# Editing a nanobody against the sulfur relay protein TusB

The target, TusB from Oceanospirillaceae: MTLHVINKTPSNLPLYHRMLNGLSAGDGILLIEDAVYAGLSAHQALFEGLPIDIKLGALEADIQARGLTHRLSPTFTLVNDKAFVQLSCEHDKVVSWY

The starting nanobody, numbered sequentially like the target: EVQLVESGGGLVQPGRSLTLSCAASGFTISYQLMGWYRQAPGKQRELVALIRGGGTSYADSVKGRFTISRDNAKNSIYLQMNSLRPEDTALYYCAKAKQPFNPISEIIADYWGQGTQVTVSS

A model of the two together, with the target as the first chain:
Amino acid sequence: MTLHVINKTPSNLPLYHRMLNGLSAGDGILLIEDAVYAGLSAHQALFEGLPIDIKLGALEADIQARGLTHRLSPTFTLVNDKAFVQLSCEHDKVVSWY
Amino acid sequence: EVQLVESGGGLVQPGRSLTLSCAASGFTISYQLMGWYRQAPGKQRELVALIRGGGTSYADSVKGRFTISRDNAKNSIYLQMNSLRPEDTALYYCAKAKQPFNPISEIIADYWGQGTQVTVSS
Repeated sequence: MTLHVINKTPSNLPLYHRMLNGLSAGDGILLIEDAVYAGLSAHQALFEGLPIDIKLGALEADIQARGLTHRLSPTFTLVNDKAFVQLSCEHDKVVSWY
Repeated sequence: EVQLVESGGGLVQPGRSLTLSCAASGFTISYQLMGWYRQAPGKQRELVALIRGGGTSYADSVKGRFTISRDNAKNSIYLQMNSLRPEDTALYYCAKAKQPFNPISEIIADYWGQGTQVTVSS
């Protein structure tokens, strides 16, 4: 299982499409920094139709820093810094999409 | 207040079809992880089907026979059950669930409906 970490805004569609095309069963996607904007309801179509076993998360600190707590789509789970460290250790690979 | 109300259960003959409905209130089901579970007498409650956005998944025992769907305008999910078998006899529960972001991907149901009984008998 691979943890995919992305830090670019959803306006960088080619990067998002490359990440999404690289998914395998049970992988996780973690939005960090400006990528947390991809977790808002306006961008839900980007993640439409993903298999149920793909995990979708957004880094809580980055959501909070941008005032987005109440705008995050229910599809995404908030992930705190301790959980991010644990997830990085528990996945077989971590791939960055910067 | 979150409420889930199942309906559509009943007694049917093997090979027939039945559609279950679950009306949700207190939250909007759009992009929520929603599901159907069932519990036969003396058995553990088991997952039947899940829906999130456009993605679905099914227990192996029901693949190809059951279809979960969602109607956002009615704030409802459905379970179309075709080619029913006696082993499908159970109390069927609608659930609002979540997937913790962890490697095991364990689905946790937060809220349950009262259930609707499906009995398949010749």

All structures and binding effects described here were computed, and none was measured in an experiment.

## Y31L

The Y31L mutant was predicted to bind about as tightly as the starting design, which remained the incumbent, or best design so far. In CDR1, Tyr31 lay against target Gln44, hydrogen-bonded to Glu48 and made a backbone hydrogen bond to Thr75. Leucine lost both bonds but kept the Gln44 contact and reached target Pro74, which may have compensated.

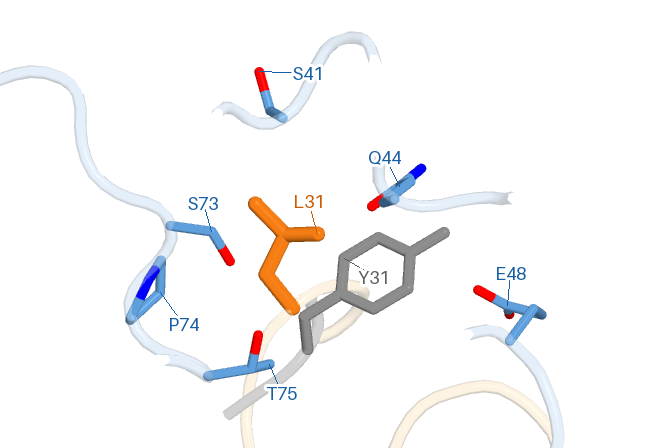
Y31L, with the old side chain in gray, the new one in orange and target residues including Gln44, Glu48, Pro74 and Thr75 in blue. The close-ups each come from a single predicted structure, whose polar contacts are dashed; a bond that most other predictions lack is treated as absent in the text.

## R52M

After R52M, the predicted affinity was far lower. Arg52 in CDR2 had hydrogen-bonded to the backbone of target Pro51, Ile52 and Ile54 while resting against Ile52. The mutant could not be placed reliably on the target, plausibly because methionine's side chain cannot donate hydrogen bonds.

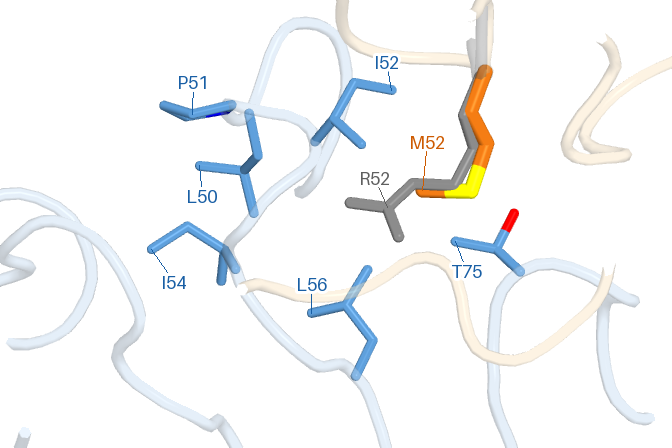
R52M laid onto the earlier design's pose, near target Pro51, Ile52 and Ile54.

## Q99Y

Modeling of Q99Y indicated impaired binding. Gln99 in CDR3 had only grazed target Thr77 and the stretch from Ile52 to Lys55. The mutant's position was uncertain, so crowding by the rigid aromatic ring is only a possible explanation.

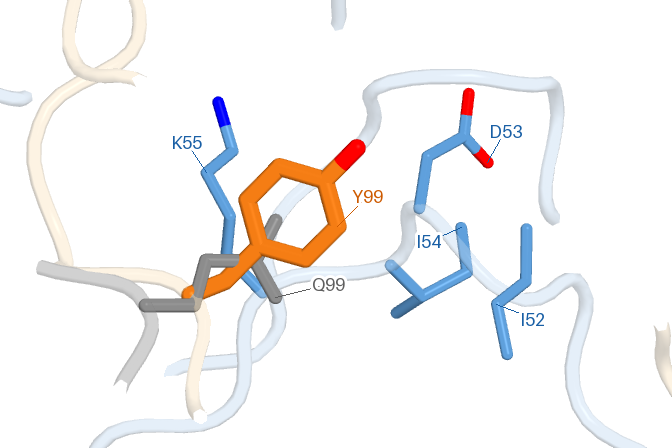
Q99Y beside target Ile52, Asp53, Ile54 and Lys55.

## Q99L

Q99L seemed binding-neutral in the prediction and was not kept. Leucine settled against target Asp53 and Lys55, which glutamine had only brushed. Closer contact brought no benefit, perhaps because a nonpolar side chain has little to offer charged neighbors.

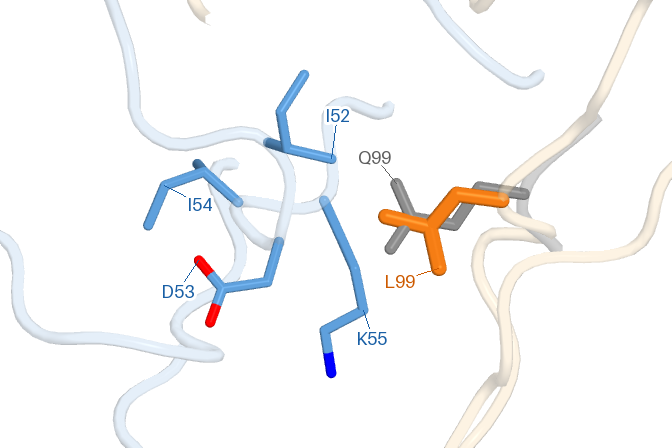
Q99L with target residues Ile52 through Lys55.

## I104R

I104R was expected to improve binding, and this mutant became the incumbent. Ile104 in CDR3 had no consistent target contact, whereas arginine came just within reach of target Glu90, suggesting an attraction between opposite charges. Elsewhere, binder Gln99 gained contact with target Lys55, and binder Pro103 with target Met1, although Tyr31 lost its hydrogen bond to target Glu48.

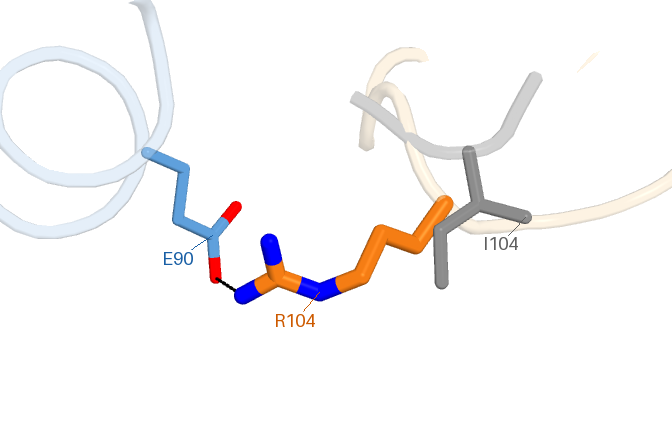
I104R and target Glu90.

## L33W

For L33W, the computed call was greatly weakened binding relative to the incumbent. Leu33 in CDR1 had made a hydrophobic contact with target Ile52. No dependable arrangement emerged with tryptophan, which is also hydrophobic but may have been too large for the space.

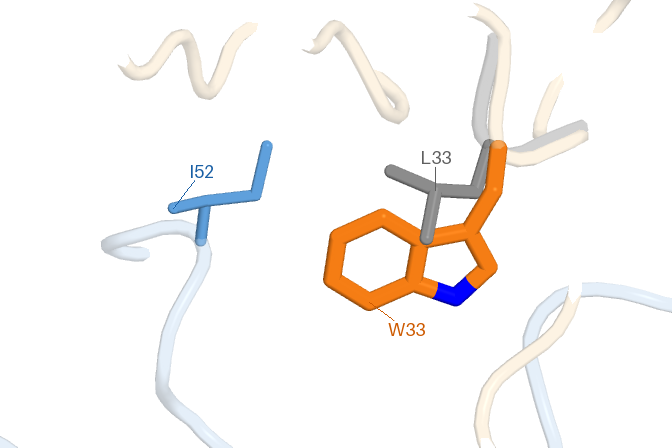
L33W and target Ile52.

## G53E

The G53E mutant was predicted to bind less tightly than the incumbent. Gly53 in CDR2 sat at the edge of contact with target Glu48. A second negative charge there could be repelled, though the mutant's structure was too uncertain to show this.

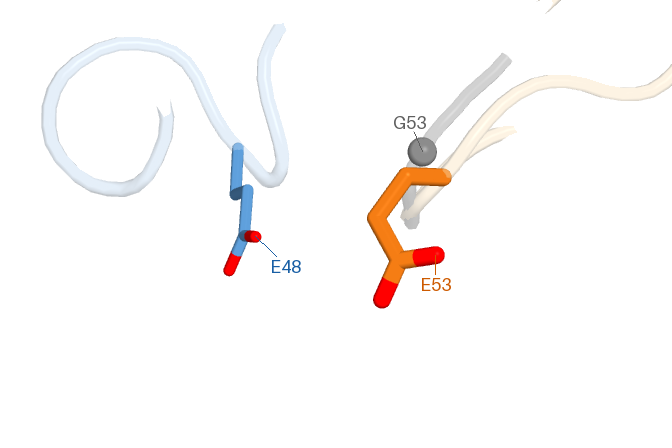
G53E near target Glu48.

## G54L

After G54L, the modeled affinity was higher, and the edit joined I104R in the incumbent. Gly54 in CDR2 had hydrogen-bonded through its backbone to target Glu48. Leucine bonded to that residue backbone to backbone and also lay against target Glu48 and Gly49. It probably helped by burying more surface while preserving the polar link.

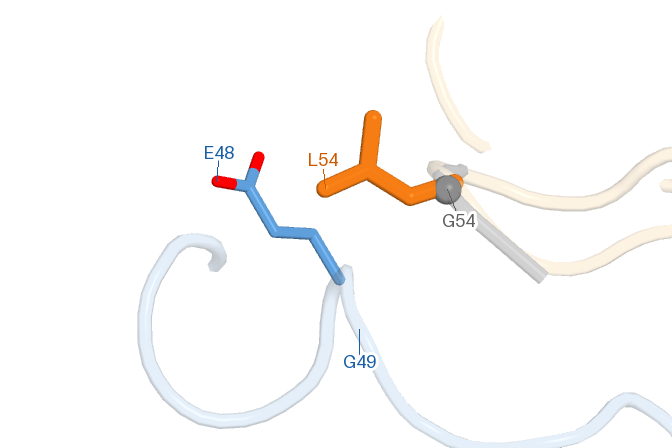
G54L with target Glu48 and Gly49.

## N102G

Modeling of N102G indicated essentially unaltered binding, so asparagine stayed. Asn102 in CDR3 had skimmed target Lys55, Leu87 and Glu90, and glycine kept faint contact with the first two. Binder Gln99 also lost a hydrogen bond to the target Ile52 backbone, at no evident net cost.

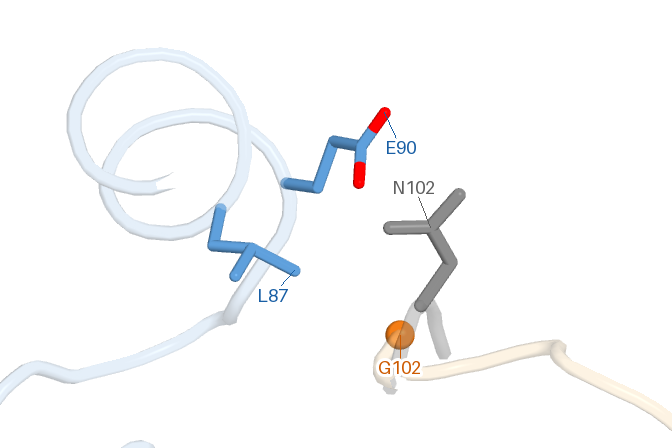
N102G near target Leu87 and Glu90.

## G55Y

G55Y seemed to hurt predicted binding severely. Gly55 in CDR2 had lightly touched target Glu48, Leu50 and Ile52, and the mutant found no convincing fit. The loop may need glycine's small size here, or the unusual backbone angles it allows.

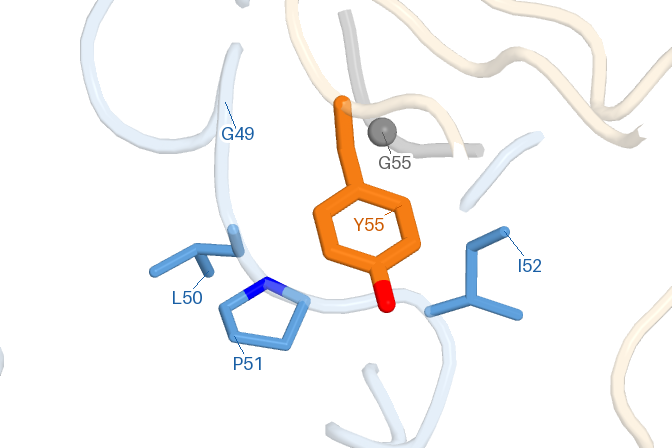
G55Y with target residues Gly49 through Ile52.

## R52K

R52K was expected to weaken binding. Lysine lay against target Ile52 and Thr75 but lacked arginine's hydrogen bonds to the Pro51 and Ile54 backbone. Binder Tyr31 also lost its backbone bond to target Thr75. Positive charge alone apparently could not replace arginine's flat guanidinium group, which can reach several carbonyls at once.

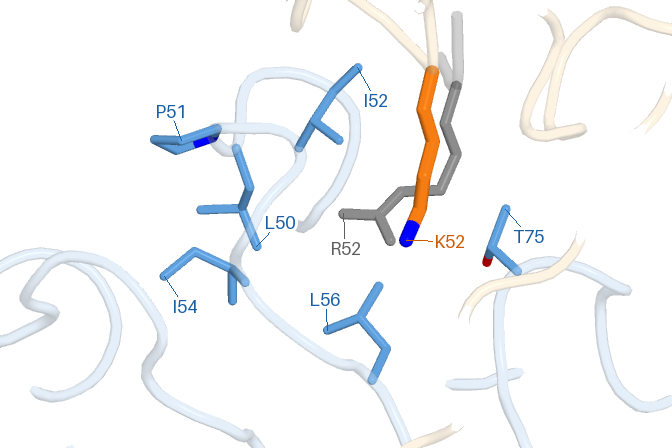
R52K among target Pro51, Ile52, Ile54 and Thr75.

## P100D

For P100D, the computed call was weakened binding relative to the incumbent. At this CDR3 position, proline and aspartate both made only glancing contact with target Lys55, so the contacts did not explain the result. Proline's rigidity may have helped shape the loop.

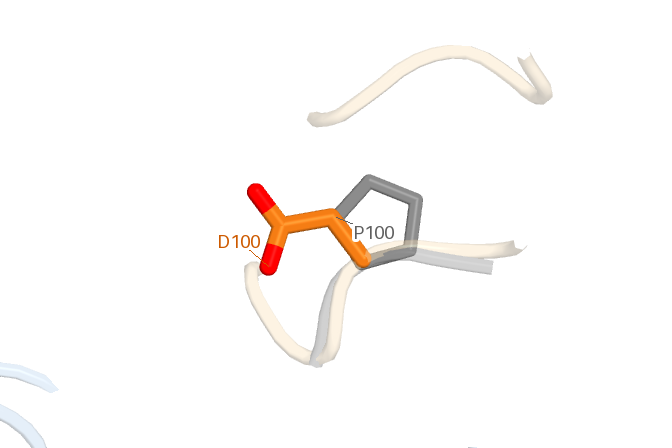
P100D, with no target residue close enough to be drawn.

## Q99D

The Q99D mutant was predicted to bind far less tightly than the incumbent. By this stage, binder Gln99 hydrogen-bonded to the backbone of target Ile52, leaned on Lys55 and made a backbone hydrogen bond to Thr77. Aspartate gave no trustworthy complex. Since uncharged leucine had been tolerated in the starting design, a negative charge near target Asp53 and backbone carbonyls may have been the problem.

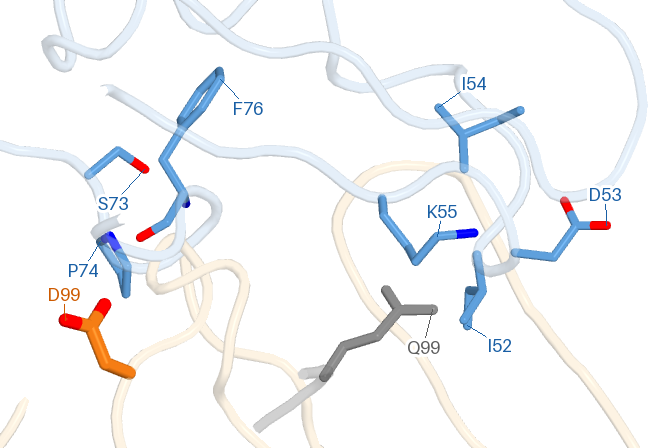
Q99D laid onto the earlier design's pose, near target Ile52, Asp53, Ile54 and Lys55.

## G55I

After G55I, the predicted affinity was much lower. Isoleucine replaced glycine's light touches with firmer contacts to target Gly49 and Ile52. However, binder Tyr31, Arg52 and Leu54 lost their hydrogen bonds to target Thr75, Ile54 and Glu48, respectively. Together with G55Y, this suggested that bulk here pushes the surrounding interface out of alignment.

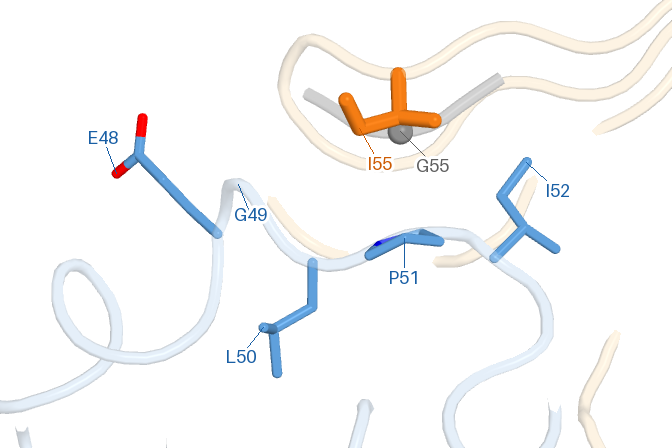
G55I with target residues Glu48 through Ile52.

## R52S

Modeling of R52S indicated severely impaired binding. The mutant had no well-defined placement, and serine was probably too short to reach the target Pro51 and Ile54 backbone or cover Ile52 as arginine had. Like methionine and lysine, it offered only part of arginine's chemistry.

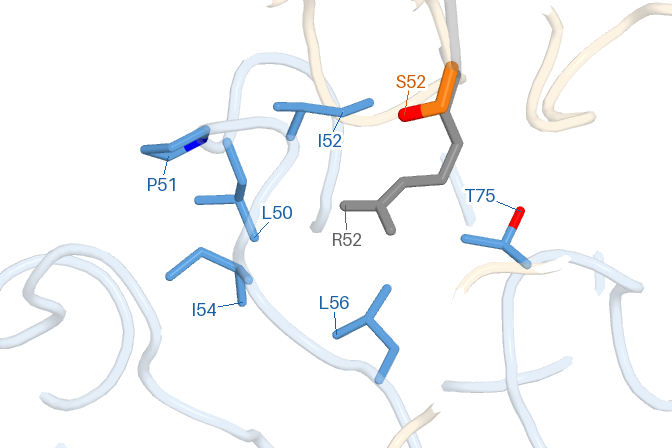
R52S near target Pro51, Ile52 and Ile54.

## F101V

F101V seemed to help predicted binding and was carried into the incumbent. Phe101 in CDR3 had contacted a broad target patch comprising Leu3, Gly28, Ile29, Lys55, Leu56, Gly57, Val79 and Leu87. Valine kept only Lys55 and Leu87, while binder Gln32 regained a contact with target Pro74 seen in the starting design. The smaller side chain may have let the nanobody seat better, but the contacts alone did not explain the gain.

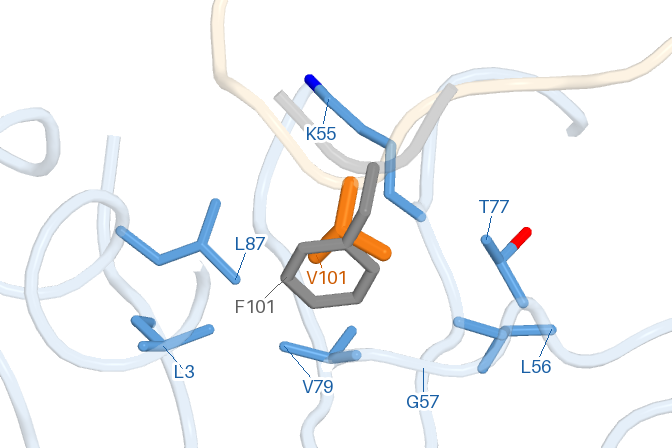
F101V with target residues including Leu3, Lys55, Val79 and Leu87.

## I104R + G54L + F101V

The best design overall combined these three edits and was predicted to bind far better than the start, with moderate confidence in its modeled interface.

Its sequence: EVQLVESGGGLVQPGRSLTLSCAASGFTISYQLMGWYRQAPGKQRELVALIRGLGTSYADSVKGRFTISRDNAKNSIYLQMNSLRPEDTALYYCAKAKQPVNPRSEIIADYWGQGTQVTVSS

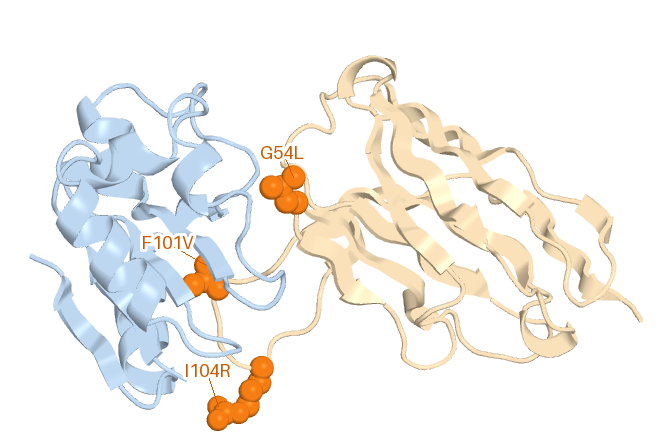
The final complex, with the target in pale blue, the binder in pale orange and the side chains of I104R + G54L + F101V as orange spheres.

## What TusB wants from a binder

The predictions favored hydrogen bonds to the target backbone from Pro51 to Ile54. Binder Arg52 supplied these and outperformed every replacement tried. Binder Gln99 bonded to the same stretch and contacted target Lys55, and its position appeared to suit a medium-sized, uncharged side chain.

Around this center, the models favored leucine at binder position 54 against target Glu48, valine over phenylalanine at 101 against target Lys55 and Leu87, and arginine at 104. In the final model, Arg104 rested on target Met1 while binder Asn102 hydrogen-bonded to target Glu90, so the arginine's benefit may not have come from charge alone. Binder Tyr31, Gln32, Leu50 and Pro103 completed the interface. Position 31 had tolerated leucine, and position 102 glycine.

The predictions disfavored added bulk at binder Leu33 and Gly55, tyrosine at 99, and the acidic replacements tried at Gly53, Gln99 and Pro100. More contact was not always better, so an edit is best judged by the surrounding hydrogen bonds it preserves as well as by what its own side chain touches.